A lone tryptophan marks one end of a long, mostly hydrophobic site on the target, the excreted virulence factor EspC (type VII ESX diderm) from Micromonosporaceae. The binder is a 65-residue minibinder with two helices.

Target sequence: MPGDSSDEVRLIEDALLDEAAKWDRLSKDMAAVQAGLAGLELQTTAFFTNDPMKAQMAMAAYDQVWRLVTTLTGEAAREFNQIGGALRRANDFLQTTDQDSAQDLRGIYGPT

Starting binder: EKKKLEKLLKKFGKLSKKIGEIAKKAEEDGSDDDEEDEFLSLVGEQGKLAKEVKKIIKKIIEEAE

Predicted structure:
């Protein structure tokens, strides 16, 4: 019979694991982007030789954007990983509580 | 939102590669006004993408509640 308490708990447990997997993938995607950005850091002295102030501003602007996105993707990777971990811990709690209840019943009614 | 974030980050990477190509040419031949204007334009576009990326990341985290 669908909809009893045991079936409902299993649906919640499966949903927690499915959701955790989505967050793990997003975390890995962010980490991969961050790793790719390391190869895109630029240093050059050749730009804007006719206007040193423009050169300084342009390189500073690029560096600022590069650092911003590198930081954002790293922070997102950590946050998304923590959300996935919290969902897995919630699943572990539900599974442990469910198994402990089954063991208690076996201890009361079982042999020995 | 996840798919939108992935698309924005791909575009960010493509812009970064194009900026790197312009910088490489400038090291070889020096820069001219057209190359300098293109560099500044691409960095500006990256800045806009970075703001959108920040917005989407915050939205994704908020929706996880």
């Amino acid at each position: 019979m669908p909809g009893d308490s045991s079936d409902e708990v299993r649906l919640i447990e499966d949903a927690l694991l499915d959701e955790a997997a989505k967050w793990d993938r997003l975390s890995k995607d962010m980490a991969a982007v961050q790793a790719g950005l390391a190869g895109l850091e630029l240093q050059t002295t050749a730009f804007f030789t006719n206007d040193p102030m423009k050169a300084q501003m342009a390189m500073a602007a690029y560096d600022q954007v590069w650092r911003l996105v590198t930081t954002l993707t790293g922070e997102a990777a950590r946050e998304f990983n923590q959300i996935g971990g919290a969902l897995r811990r919630a699943n572990d709690f539900l599974q442990t509580t469910d198994q402990d209840s089954a063991q208690d019943l076996r201890g009361i009614y079982g042999p020995t | 939102e996840k798919k939108k974030l992935e698309k924005l980050l791909k575009k960010f990477g493509k812009l970064s590669k194009k900026i790197g190509e312009i910088a490489k040419k400038a090291e070889e031949d020096g820069s001219d006004d057209d190359e300098e204007d293109e560099f500044l334009s691409l960095v500006g576009e990256q800045g806009k993408l970075a703001k959108e990326v920040k917005k989407i990341i915050k939205k994704i985290i908020e929706e996880a509640e």

From that tryptophan, W23, the site runs along the target's helices, past M30, V65 and Y62, to a loop bearing F47 and F48. Both binder helices lie against this surface. Each trial makes its replacements in the binder that is currently the running best, and is judged against it. All structures and binding effects described here are computed, and none is measured.

## Trial 1: E36T and V43A

From what the model says, E36T with V43A likely diminishes binding. In the starting binder's second helix, E36 forms a salt bridge with target K54 and a hydrogen bond to the backbone of target F48, while V43 rests on target A61 and Y62. Threonine lacks the charge and alanine offers less surface, so either may be costly. The variant cannot be placed reliably, which leaves its contacts unknown. The starting design remains the running best.

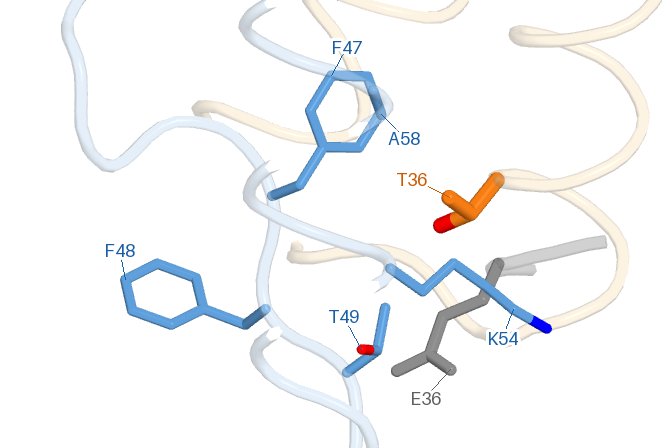
E36T beside target F48 and K54, with the old side chain gray, the new one orange and target residues blue. Dashes in these pictures mark polar contacts in a single prediction; the discussion ignores those that don't recur across predictions.

## Trial 2: E1M and G47Y

E1M with G47Y improves predicted binding. Binder position 1 has no lasting contact before or after. In the second helix, G47 only grazes target V65, whereas tyrosine lies against it. Covering this hydrophobic side chain is the likelier source of the gain, and replacing glycine may also steady the helix. Both replacements carry forward.

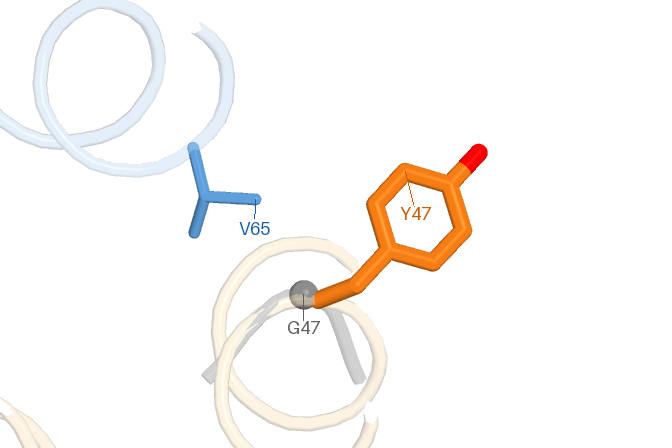
G47Y beside target V65.

## Trial 3: G13F, S31N and A50L

Once G13F, S31N and A50L are introduced, the modelled interaction strengthens. In the first helix, F13 spreads over target V33, G36, L37 and L40, where glycine offered almost nothing. In the second, L50 keeps alanine's contact with target L68 and adds V65 and V69. The binder's loop residue 31 trades a hydrogen bond to the backbone of target F48 for packing against that residue. Greater hydrophobic burial plausibly helps, though the credit cannot be divided. All three carry forward.

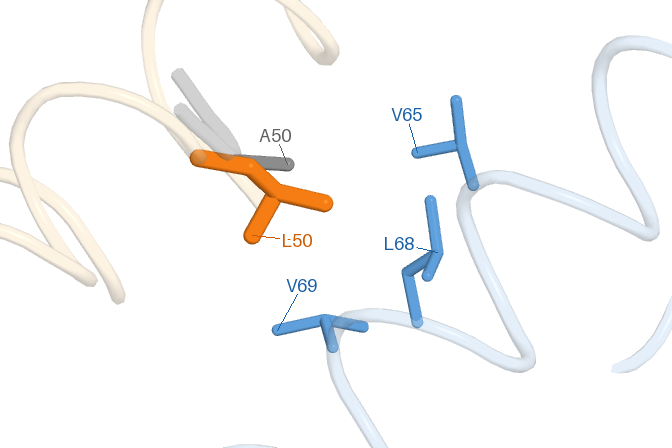
A50L among target V65, L68 and V69.

## Trial 4: L9Y and S16M

With L9Y and S16M, the binder is predicted to hold the target far more loosely. Tyrosine still meets target M30 and V33, but brings a bulky ring and a hydroxyl to a nonpolar patch. Methionine reaches target L37 but gives up serine's hydrogen bond to target Y62. Nearby, binder F12 and F13 lose contacts, which suggests crowding along the first helix. Neither replacement is kept.

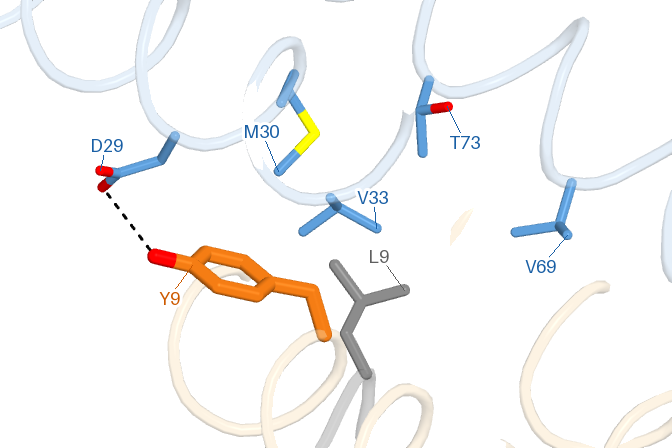
L9Y near target M30, V33, V69 and T73.

## Trial 5: L9I and I57S

With the running best as the baseline, L9I with I57S sharply lowers computed affinity. Isoleucine at binder position 9 retains target M30 and V33. Serine at 57, small and polar, leaves target L72 and A76, which the old side chain covered. Binder S16 also loses its hydrogen bond to target Y62. New contacts near the binder's N terminus apparently cannot compensate, and the pair is dropped.

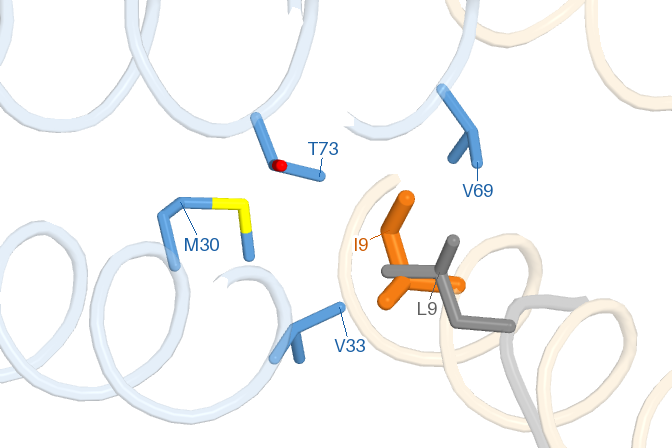
L9I near target M30, V33, V69 and T73.

## Trial 6: A26L and A64L

The variant with A26L and A64L behaves in the model as a severely compromised binder. Binder position 26, late in the first helix, shifts from target F47 to F48. Position 64, at the opposite end of the interface, still meets target W23 and I83. Leucine may be too bulky at either place, but the contacts do not explain so large a loss. Both alanines stay.

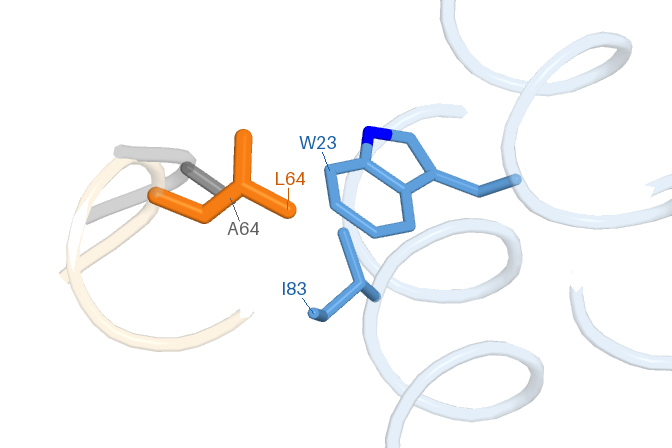
A64L beside target W23 and I83.

## Trial 7: S16W and A64F

According to the model, S16W with A64F likely diminishes binding. Tryptophan keeps a hydrogen bond to target Y62 and adds target L37, W66 and V69, while phenylalanine extends to target L87. However, binder L9, F12 and F13 part from target V33, L37 and G36, respectively. A large ring may gain its contacts at its neighbours' expense. The running best is unchanged.

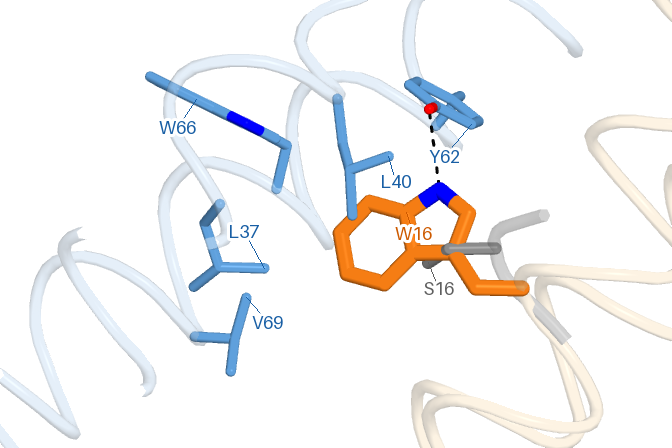
S16W among target L37, L40, Y62, W66 and V69.

## Trial 8: F13N and L40F

F13N with L40F greatly weakens predicted binding. Asparagine only brushes target V33, leaving the patch that phenylalanine covered. In the binder's second helix, F40 keeps target A58 and adds M57. Binder S16 meanwhile separates from target L40 and Y62. A polar amide facing nonpolar surface could be responsible, as could a new ring that shifts the binder. Neither is retained.

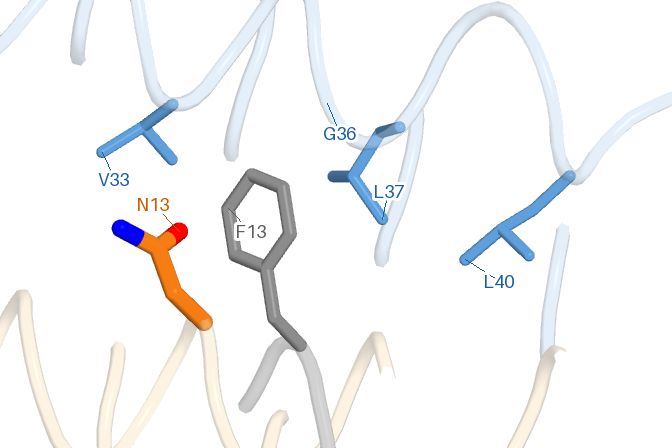
F13N facing target V33, G36, L37 and L40.

## Trial 9: E27N, Q46M and V53F

Once E27N, Q46M and V53F are introduced, the computed interaction weakens greatly. Binder position 27 moves its hydrogen bond from target T45 to T44, while positions 46 and 53 keep target V65 and L72, respectively. The losses lie elsewhere: binder F12 leaves target V65, and binder S16 leaves target Y62. Added bulk on the second helix may displace the first. All three are discarded.

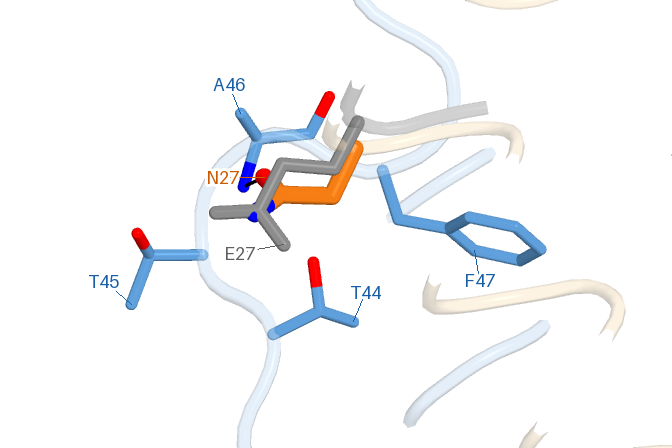
E27N beside target T44, T45, A46 and F47.

## Trial 10: F12I, F39W and I61L

With F12I, F39W and I61L, the binder is expected to bind much more loosely. Binder F12 spans target L37, V65 and V69, but the shorter isoleucine scarcely reaches V69. Tryptophan at 39 loses target L42, and leucine at 61 keeps target E79 and F80. Binder S16 again loses target Y62. Uncovering the hydrophobic centre of the site is a plausible cause, and the running best stands.

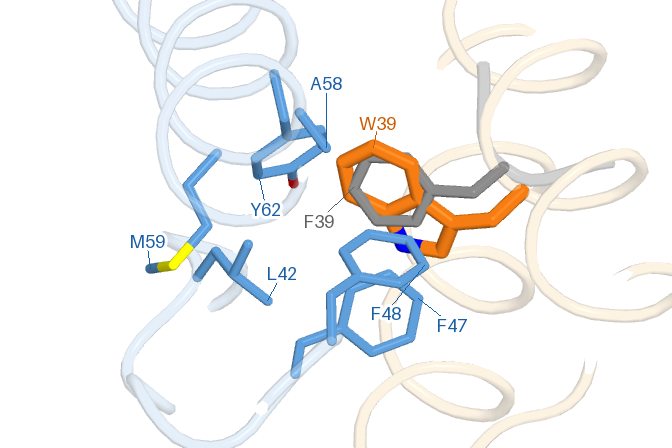
F39W among target L42, F47, A58 and Y62.

## Trial 11: K17E and F39M

Relative to the running best, K17E with F39M keeps predicted affinity near baseline. Binder position 17 only skims target L40 with either charge. Methionine at 39 holds target F47 and A58, exchanging L42 and Y62 for M59. A flexible hydrophobic chain seems able to stand in for the ring, although a new salt bridge from binder D33 to target K54 may offset a loss. The pair is not adopted.

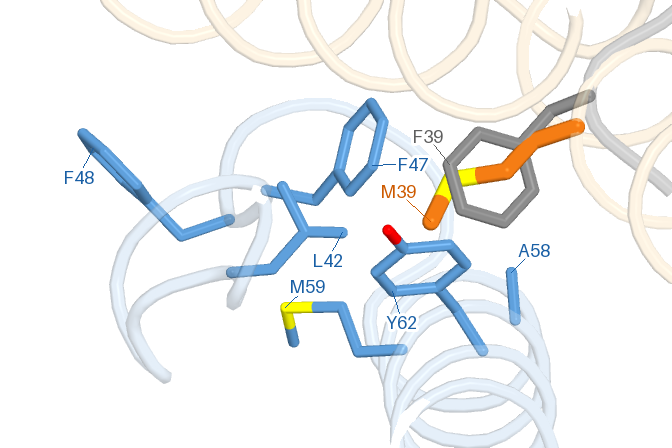
F39M among target L42, F47, A58, M59 and Y62.

## Trial 12: A23V and F39S

The variant with A23V and F39S is modelled as a much poorer binder. Serine touches target F48 but abandons the pocket formed by target L42, F47, A58 and Y62. Valine at 23 meets target A46 in place of F47. Set beside the methionine result, this suggests that the pocket needs a sizeable nonpolar occupant, though valine may share the blame. Both are dropped.

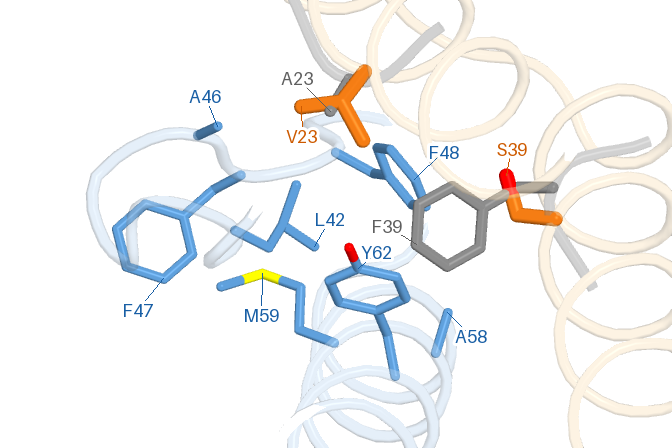
F39S and A23V near target L42, A46, F47, F48 and Y62.

## Trial 13: F13Y and I61M

The model indicates that F13Y with I61M likely reduces binding. Tyrosine keeps target G36 and L40 but loses V33 and L37, perhaps because its hydroxyl is awkward to bury. Methionine, near the end of the second helix, adds target I83 to E79 and F80. Either replacement could carry the cost, and neither is kept.

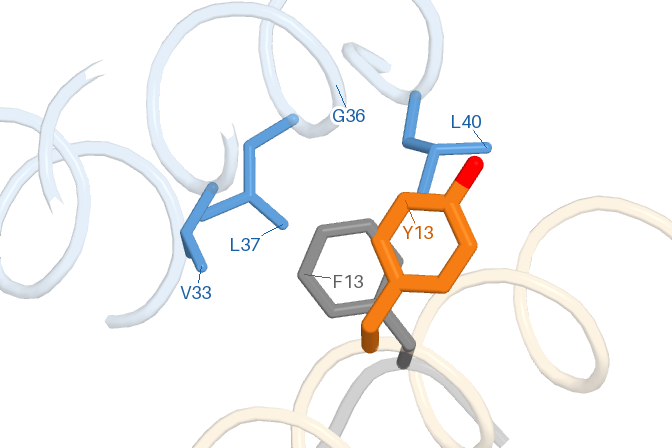
F13Y facing target V33, G36, L37 and L40.

## Trial 14: L9A, N31M and L40F

Together, L9A, N31M and L40F severely weaken computed binding. In the running best, these positions meet target M30 and V33, target F48, and target A58, respectively. The variant has no dependable placement, so its contacts cannot be read. Alanine removes much of a hydrophobic side chain, and L40F also featured in the large loss of trial 8, making both suspects. Nothing carries forward.

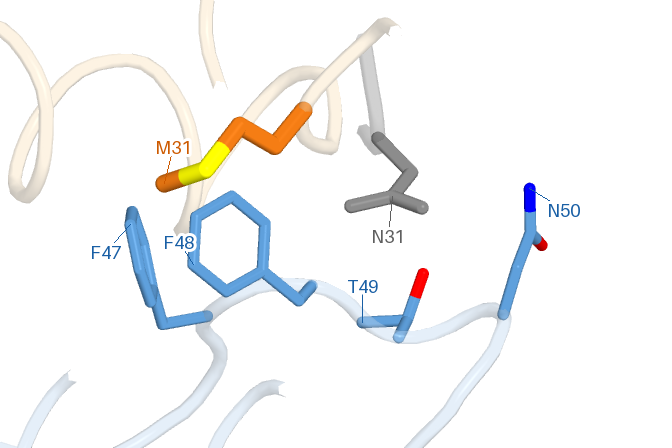
N31M near target F47, F48, T49 and N50, with the variant laid onto the earlier design's pose.

## Trial 15: E6L and G20H

Once E6L and G20H are introduced, the predicted interaction strengthens. Binder G20 hardly reaches target L42, whereas histidine rests against target L40 and L42 and hydrogen bonds to the backbone of that L40. Loops often leave backbone groups free for such partners. Leucine at 6 makes only glancing contact with target D29 and M30, but removes a negative charge near D29. Both first-helix replacements may contribute, and both join the running best.

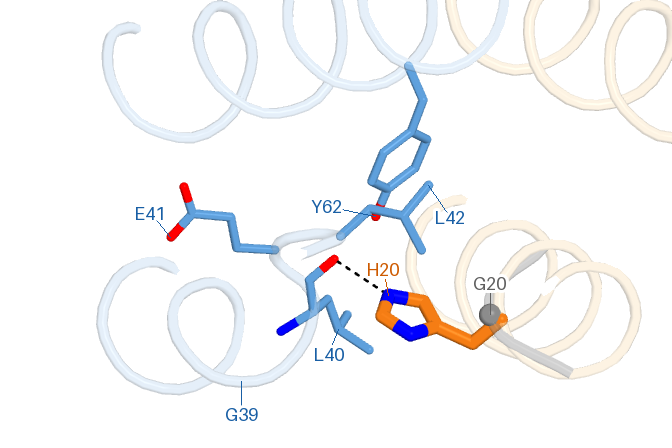
G20H beside target G39, L40, E41, L42 and Y62.

## Trial 16: S16Q and E36Y

With S16Q and E36Y, the binder is predicted to bind more loosely. Glutamine preserves serine's contacts with target L40 and Y62, including the hydrogen bond. Tyrosine lies against target K54 and A58, where glutamate only grazed K54. These contacts do not explain the decline, though extra bulk at binder position 16 or lost charge at 36 might. The pair is set aside.

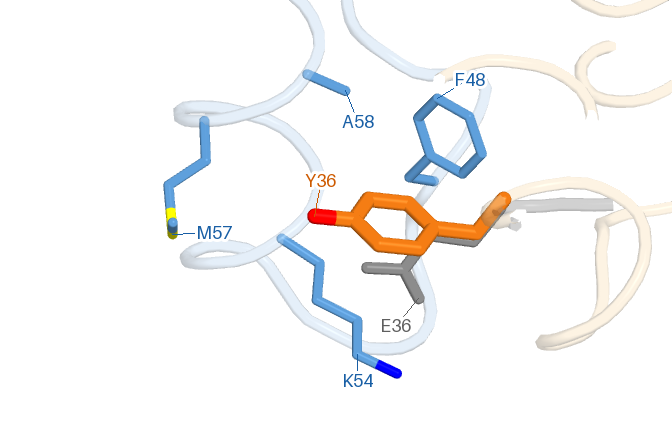
E36Y near target F48, K54, M57 and A58.

## Trial 17: F13G and E27P

Against the running best, F13G with E27P leaves computed affinity about level. Glycine gives up the ring's coverage of target V33, G36 and L37, keeping a faint touch on L40. Proline lightly meets target F48, and binder L6 settles onto target M30. Binder F13 thus appears dispensable in this setting, a warning against crediting it for trial 3 on contacts alone. The running best keeps F13 and E27.

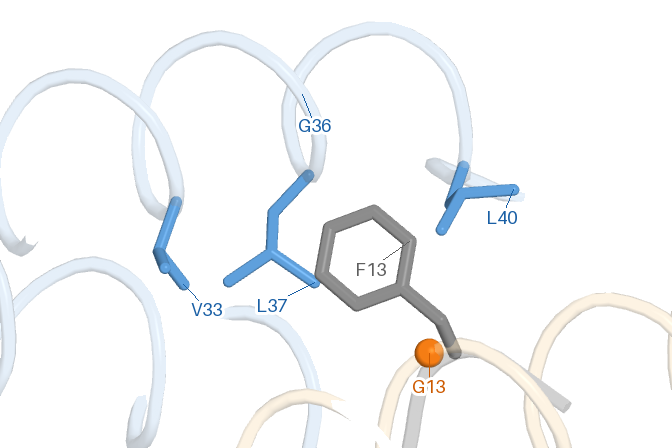
F13G facing target V33, G36, L37 and L40.

## Trial 18: K2N and E36D

The variant with K2N and E36D behaves in the model as roughly equivalent to the running best. Asparagine largely withdraws from target L26, on which lysine rested. Aspartate sits more closely against target K54 and preserves the negative charge, which may be why it is tolerated. Neither replacement is adopted.

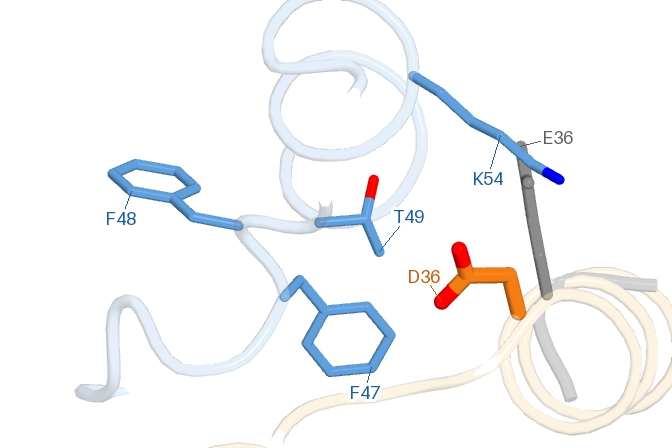
E36D near target F47, F48, T49 and K54.

## The resulting design and its interface

The overall best is the design from trial 15, with predicted binding far better than the start and a confidently modelled interface. It carries E1M, E6L, G13F, G20H, S31N, G47Y and A50L.

Final binder: MKKKLLKLLKKFFKLSKKIHEIAKKAEEDGNDDDEEDEFLSLVGEQYKLLKEVKKIIKKIIEEAE

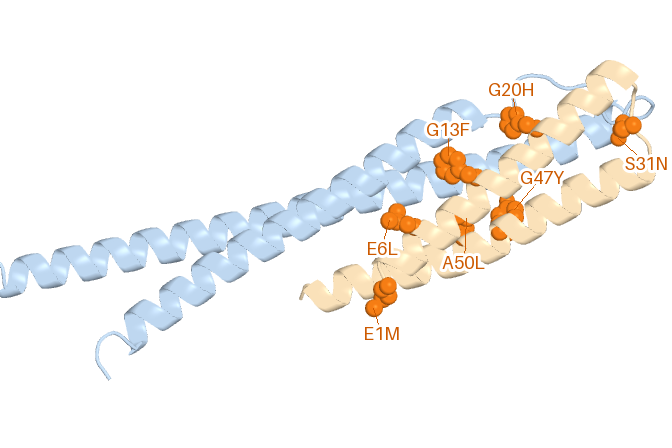
The whole final complex, with the target pale blue, the binder pale orange and side chains that differ from the start as orange spheres.

The predictions favor a continuous hydrophobic face across both binder helices. At its centre, binder L9, F12, Y47 and L50 cover target M30, V33, L37, V65, L68 and V69. At one end, binder I57, I60, I61 and A64 meet the patch around target W23, A76 and F80. At the other, binder position 39 suits phenylalanine or methionine against target F47 and A58.

They also favor a few well-placed polar groups: a small serine at binder position 16 bonding to target Y62, histidine at 20 bonding to the backbone of target L40, and tyrosine at 47 bonding to target Q64. An acidic residue at binder position 36 appears to suit target K54.

Every predicted gain includes giving a side chain to a helix glycine that faces the target, whereas enlarging residues already in contact usually accompanies a loss. The predictions argue against extra bulk at binder positions 16, 26, 40 and 64, small polar residues at 39 and 57, and departures from leucine at 9 or phenylalanine at 12. Because the replacements come in groups, each preference is an inference, but together they favor filling vacant space while preserving the packing already in place.